The starting design was a nanobody modelled against a largely helical, acidic face of the loader and inhibitor of G40P protein.

Target sequence: MDSTEIISQLIQRRKDLHPDDPAIQEIWNEMVEVLKDNEEKTISLFNSSSKEELYWLSEIFEDLSFEFQSKKLIDCLLELQEKSPDIDMEDDILYAKESMNNDQ

Starting nanobody: QLQLVESGGGLVQAGGSLRLSCTASGSYYAIGWFRQGPGKEREFVAVIDRKEDTTYYVDSVKGRFTISRDNAKNTLYLQMNSLKSEDTAVYYCAALVKRLGELTWYWGKGTRVTVSS

Modelled complex:
């Protein structure tokens, strides 16, 4: 099963959960595990995602930014925000920017 | 930094109403109200899921309490109607925050509600 299909299934599971359900954190961890080893595929997935999918994926933007340490990812997220300013991603993108390592 | 400041508590007669407010600055994934009555454990009252704006209530307050938020004012409300003596508690505003795969509830200092018979 490719990463796009796995992520789509994880989003459906996330949508159905009560906000205090501990399974939410497991779903986030699984999404990060699927995506963290391939930045190009992650960016491609984000760019092909619908507004609804981005709404849920934004919950792991910080985690992926921490893993990738990539300005290219941040630029991708900022472009997505410009295209879809109405889906409440601004704080998640701010946290993604803040997770970039500053000890250089 | 998330900051939570509650207000609106007080003394009210049974059958009366109060509205609690919580000013919440910062990012969260869910925000809501918990309460702790005398000699009891802190319990869930109501919560809003930020992403879906879906509201959840403990059964004992359904139909009497309404949670809402005003995003322009960064304020969460709990409208409490038909109050009963068992609703007497310290009410806490609480927000669920995710940072780097970790979920944490952050709590306000609480506001006291006393319902007299």
């Amino acid at each position: 099963m490719d990463s796009t299909e796995i992520i789509s299934q994880l989003i459906q599971r996330r949508k159905d959960l009560h906000p205090d359900d501990p399974a939410i954190q497991e779903i986030w961890n699984e999404m990060v595990e699927v995506l963290k080893d391939n930045e190009e595929k992650t960016i491609s997935l984000f760019n092909s995602s619908s507004k609804e999918e981005l709404y849920w994926l934004s919950e792991i933007f910080e985690d992926l930014s921490f893993e990738f340490q990539s300005k290219k990812l941040i630029d991708c997220l900022l472009e997505l925000q410009e295209k879809s300013p109405d889906i409440d991603m601004e704080d998640d993108i701010l946290y993604a920017k803040e997770s970039m390592n500053n000890d250089q | 930094q998330l900051q939570l400041v509650e207000s609106g508590g007080g003394l009210v007669q049974a059958g009366g109403s109060l509205r609690l407010s919580c000013t919440a600055s910062g990012s969260y994934y869910a925000i809501g109200w918990f309460r702790q009555g005398p000699g009891k454990e802190r319990e869930f009252v109501a919560v809003i899921d930020r992403k879906e704006d879906t509201t959840y209530y403990v059964d004992s307050v359904k139909g009497r309490f309404t949670i809402s938020r005003d995003n322009a004012k960064n304020t969460l409300y709990l409208q409490m109607n038909s109050l009963k003596s068992e609703d007497t508690a310290v009410y806490y505003c609480a927000a669920l925050v995710k940072r780097l795969g970790e979920l944490t509830w952050y709590w306000g200092k609480g506001t006291r509600v006393t319902v007299s018979s």

All structures, and all gains or losses in binding, were computed rather than measured. Residues are numbered sequentially along each chain, not by an antibody scheme.

Binder R50, K51, K98 and R99 formed salt bridges with target D88, D92, D63 and E62, respectively. Binder Y29 and L103 lay against target W28, binder L100 met target F66, and binder Y56 rested on the target loop at H18 and P19. This design served as the first lead.

The first step combined Y56W and K98G, and was annotated as reducing predicted affinity. The variant could not be placed reliably on the target. Glycine removed the side chain that had touched target W28 and paired with D63, while tryptophan added bulk beside target H18 and P19. Either could have been responsible, and neither was kept.

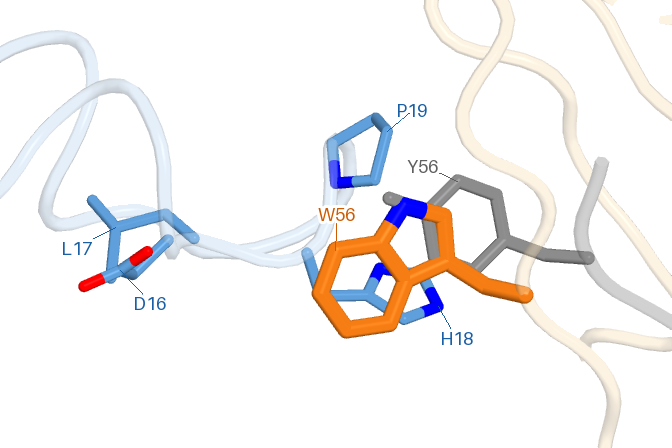
Y56W near target D16, L17, H18 and P19, with the old side chain in gray, the new one in orange and target residues in blue. Throughout, dashed lines are the polar contacts of just the one model drawn; the description keeps to bonds found in a majority of the models.

For the Y29F and G101L variant, binding was expected to be stronger than the current lead's. Without its hydroxyl, binder residue 29 gave up hydrogen bonds to target D92 and the E59 backbone, and settled among target R14, P19, I24 and W28. Binder L101 kept the backbone hydrogen bonds to target Q25 and D63 while adding packing against W28 and D63, and binder A30 now met target P19. Better nonpolar packing plausibly helped, although the two contributions were not separated. Both mutations were carried forward.

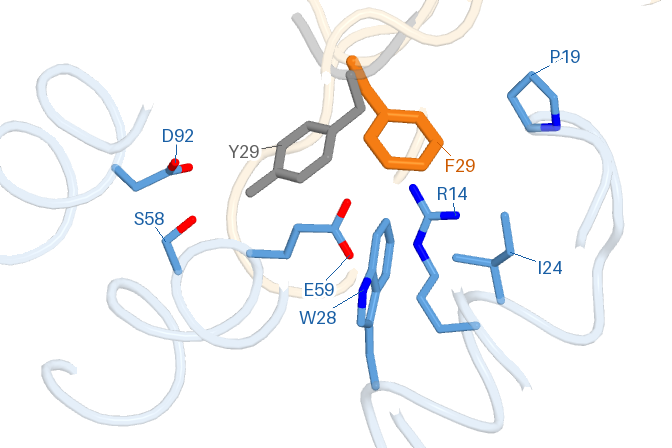
Y29F among target R14, P19, I24, W28, E59 and D92.

With A30S, the binder appeared in the model to hold the target about as tightly. Alanine had rested on target P19, whereas the more polar serine only grazed P19 and D20. Binder F29 lost contact with target R14 and I24, and binder E52 gained packing against target Y55. The lead kept alanine.

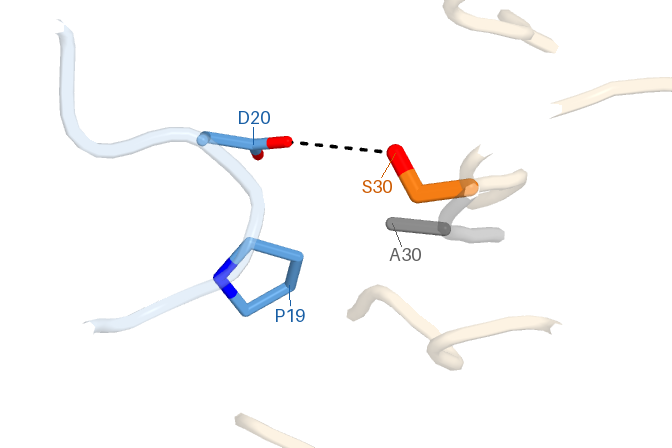
A30S beside target P19 and D20.

Taken together, F29E and K51L were predicted to weaken binding greatly, and were discarded. No reliable binding geometry emerged. Glutamate brought a charge to a position that had packed among target P19, I24 and W28. Leucine could reproduce neither the lysine's salt bridge to target D92 nor its side-chain hydrogen bonds. Both also made the binder more negative against an acidic surface, a plausible shared cost.

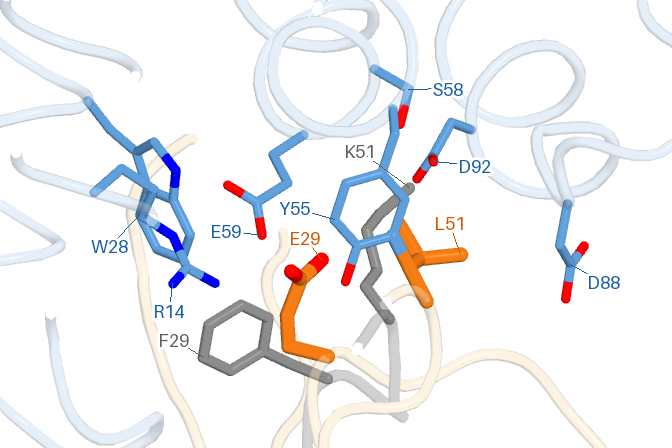
F29E and K51L with target R14, W28, Y55, E59 and D92.

For V47G with L103F, the computed call was worse. Glycine lost the valine's contact with target P19, and the salt bridge between binder D49 and target R14 disappeared. Phenylalanine touched target Q25 and W28, as leucine had. The lost contacts offered one explanation, but a cost from the larger ring could not be excluded. The pair was set aside.

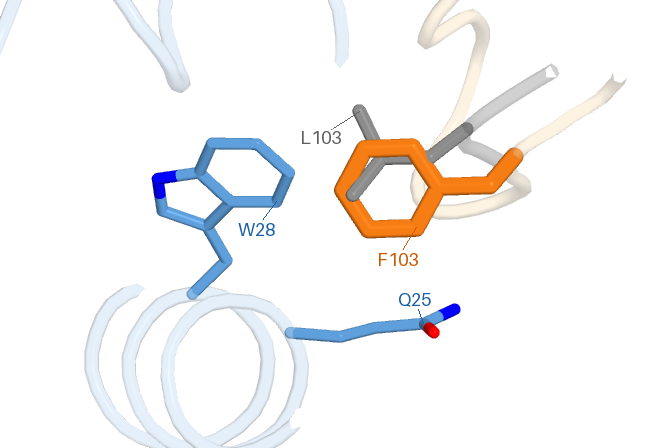
L103F against target Q25 and W28.

L96K was annotated as neutral for predicted affinity. Leucine had only brushed target P19, whereas lysine hydrogen-bonded to that residue's backbone and formed a salt bridge with target D20. These bonds may merely have repaid the cost of taking charged groups out of water. The lead was unchanged.

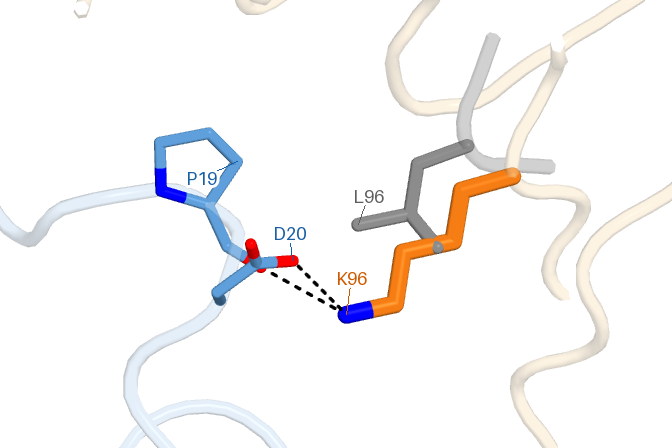
L96K beside target P19 and D20.

For the K51R variant, binding was expected to be on par with the current lead's. Arginine preserved the salt bridge to target D92 and the hydrogen bonds to target S58 and the Y55 and D88 backbones. It added a bridge to target E59, but lost the packing against W56 and its own backbone's bond to Y55. Either positive side chain seemed to suit this acidic site, and lysine stayed.

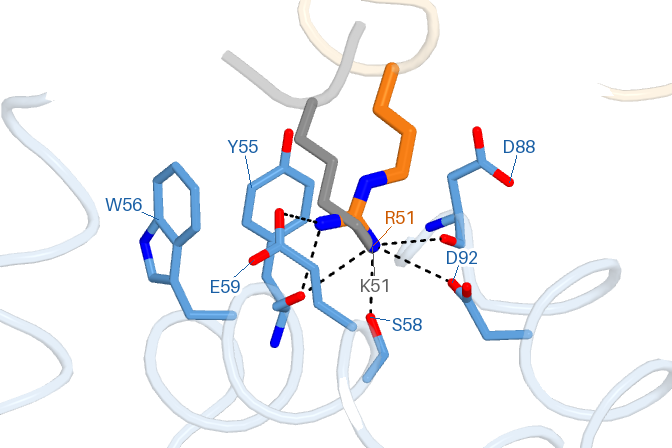
K51R among target Y55, W56, S58, E59, D88 and D92.

With L100Y and L103H, the binder was predicted to hold the target less tightly. Tyrosine still reached target F66 but lost the leucine's packing and backbone hydrogen bond with target E62. Histidine remained against target Q25 and W28 and added hydrogen bonds to Q25. Further away, binder S27 lost a hydrogen bond to target D91, and binder F29 parted from target R14 and P19. This suggested a wider disturbance that the new bonds did not offset, and neither mutation was retained.

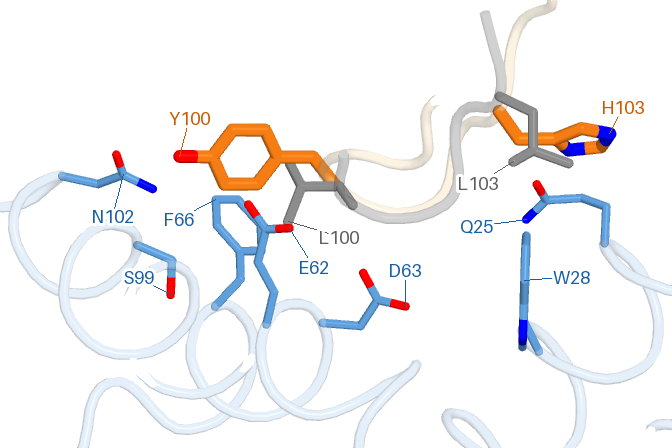
L100Y and L103H with target Q25, W28, E62, D63 and F66.

Overall, the K98M and L100R variant was computed to bind far more weakly, and was dropped. Its position on the target was uncertain, so only the old contacts offered clues. Methionine could not replace the lysine's salt bridge to target D63, and arginine put a charge where leucine had packed against target E62 and F66. Both variants lacking binder K98 had thus fared poorly, though each carried a second mutation.

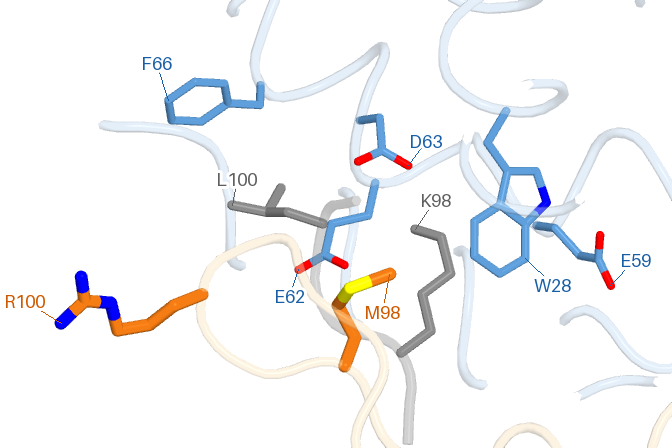
K98M and L100R, laid onto the earlier design's pose, with target W28, E59, E62, D63 and F66.

For F29L, the computed call was no real difference. Leucine retained the contact with target W28 but not those with R14, P19 and I24. Covering W28 may therefore have been the main service of this position. Phenylalanine remained in the lead.

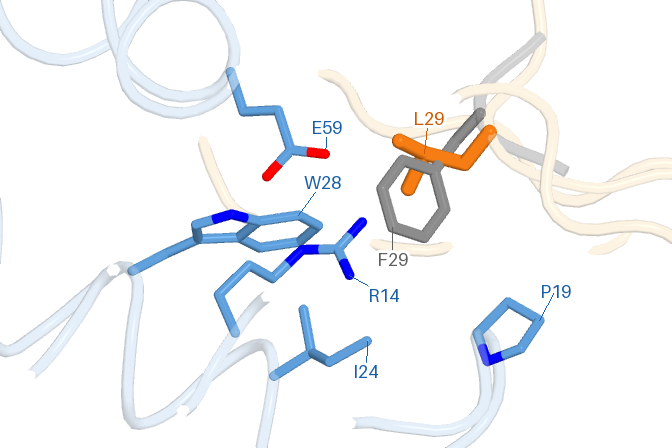
F29L near target R14, P19, I24, W28 and E59.

E52S was annotated as enhancing predicted affinity, and entered the lead. Serine lay against target W56 as glutamate had, and a backbone hydrogen bond to target Y55 was lost, so the contacts did not explain the gain. Removing a negative charge near an acidic surface may have eased repulsion.

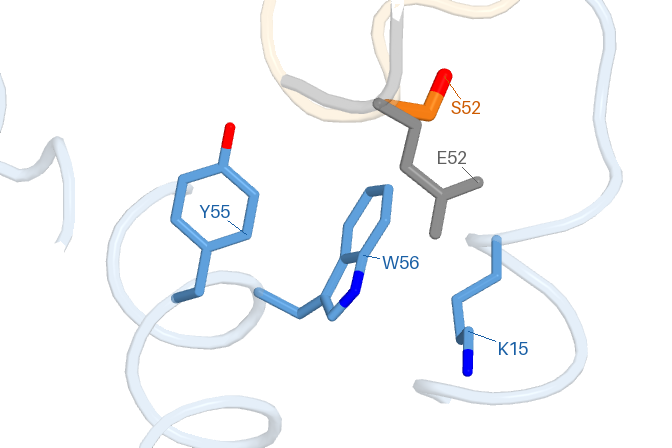
E52S with target K15, Y55 and W56.

For the F29Y and L101M variant, binding was expected to roughly match the current lead's. Tyrosine lay against target W28 and E59, leaving R14, P19 and I24. Methionine kept the leucine's contacts and extended to target N29 and V32, while the backbone of binder R50 gained a hydrogen bond to target Y55. The mutations may have offset each other or each mattered little, and neither was adopted.

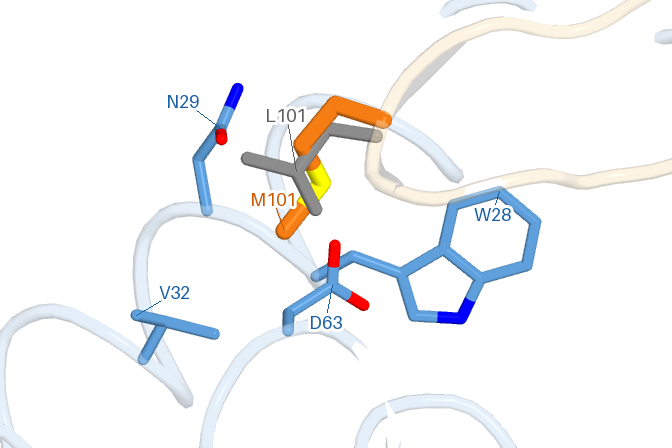
L101M against target W28, N29, V32 and D63.

With T54K and T55A, the binder appeared in the model to grip the target more tightly. Neither threonine had made a lasting contact, nor did the new alanine, but lysine formed a salt bridge with target D16. The gain came even though binder D49 now sat near the like-charged target E59. The new bridge was a plausible cause, although an indirect effect of alanine remained possible. Both mutations were carried forward.

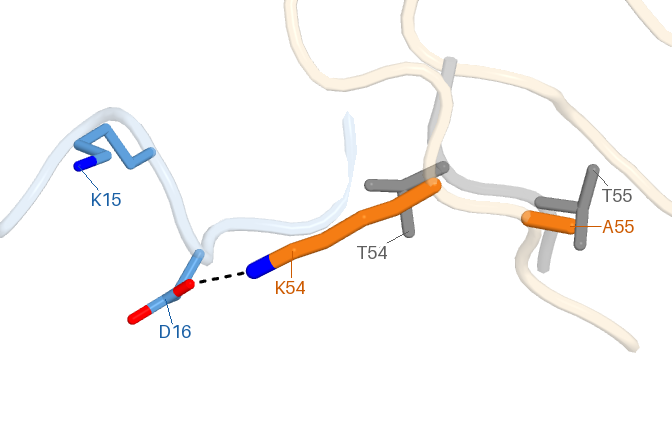
T54K and T55A near target K15 and D16.

All told, the S52F and Y56F variant was predicted to bind more weakly. Binder F52 touched target Y55 as well as W56. Binder F56 still lay along target L17, H18 and P19 but, lacking a hydroxyl, lost the hydrogen bond to the L17 backbone. Binder S27 and D49 also lost their packing against target Y95 and P19, respectively. The missing bond or the added bulk could have been at fault, and the lead stood.

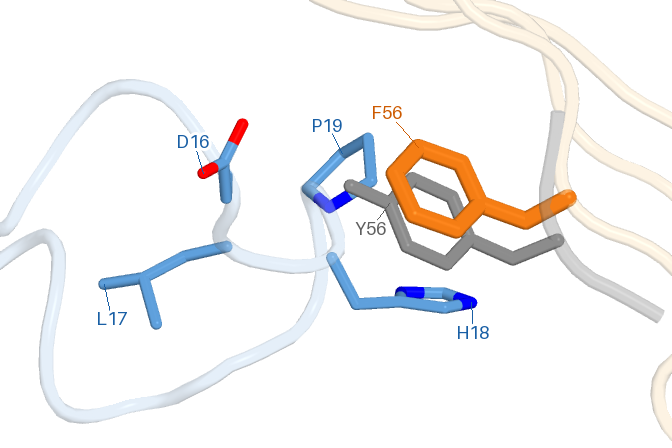
Y56F along target D16, L17, H18 and P19.

For L101T, the computed call was about the same. Threonine kept the backbone hydrogen bond to target Q25 but lost the one to D63, along with the leucine's packing against target W28, N29 and D63. The contacts did not reveal why these losses were tolerated. Leucine was retained.

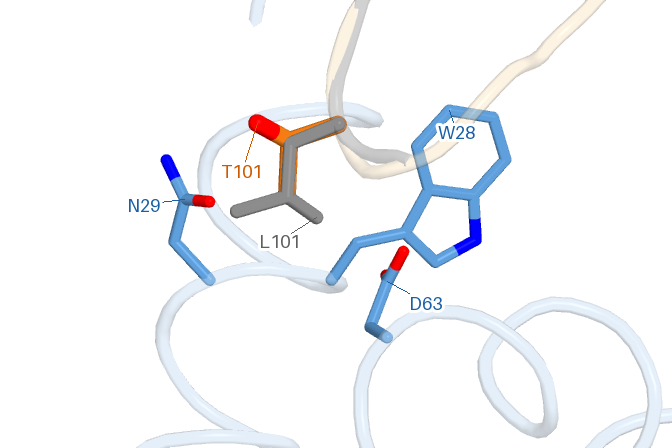
L101T near target W28, N29 and D63.

W105Q was annotated as raising predicted affinity, and was adopted. Tryptophan had only skimmed target D20, and glutamine made no persistent contact. Binder S27 lost its packing against target Y95, as did binder D49 against target P19. Nothing in these contacts accounted for the improvement, which may have arisen within the nanobody itself.

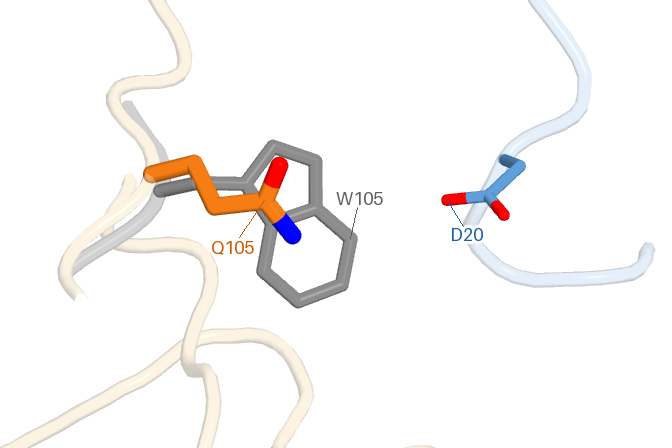
W105Q near target D20.

The best design overall carried Y29F, E52S, T54K, T55A, G101L and W105Q. It was predicted to bind far better than the starting nanobody, through a confidently modelled interface.

Final nanobody: QLQLVESGGGLVQAGGSLRLSCTASGSYFAIGWFRQGPGKEREFVAVIDRKSDKAYYVDSVKGRFTISRDNAKNTLYLQMNSLKSEDTAVYYCAALVKRLLELTQYWGKGTRVTVSS

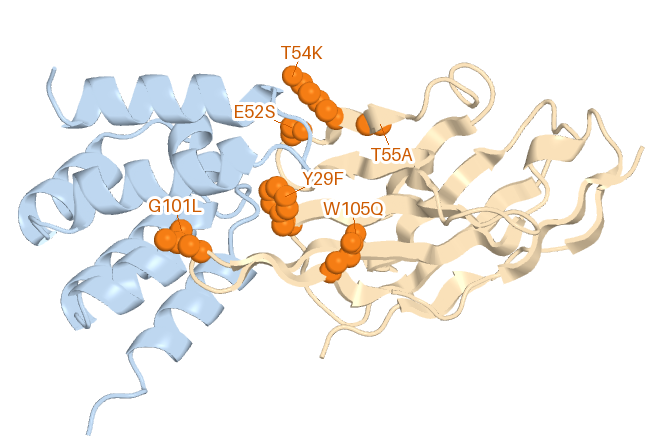
The final complex, with the target in pale blue, the binder in pale orange and side chains that differ from the start as orange spheres.

The predictions favored a binder that met this target's acidic residues with positive charge. On the binder, that meant lysine or arginine at 51 facing target D92, together with R50, K98 and R99 facing target D88, D63 and E62, respectively. Binder K54, introduced alongside A55, extended the pattern to target D16. An extra salt bridge was not always rewarded, however, as L96K showed.

The favored designs also covered target W28 with largely nonpolar side chains. Binder position 29 accepted phenylalanine, leucine or, alongside M101, tyrosine, while leucine served at 103 and position 101 tolerated even threonine. Binder L100 against target E62 and F66, V47 against target P19, and Y56 bonded to the target L17 backbone completed the interface. Serine was preferred to glutamate at binder position 52, and glutamine to tryptophan at 105.

The predictions argued against removing the binder's positive charge at 51 or 98, placing an acid at 29, putting a bulky ring at 52, or replacing V47, Y56, L100 or L103 with the residues tried. Each of these cautions came from a pair of mutations, so the cost of any one alone remained unresolved.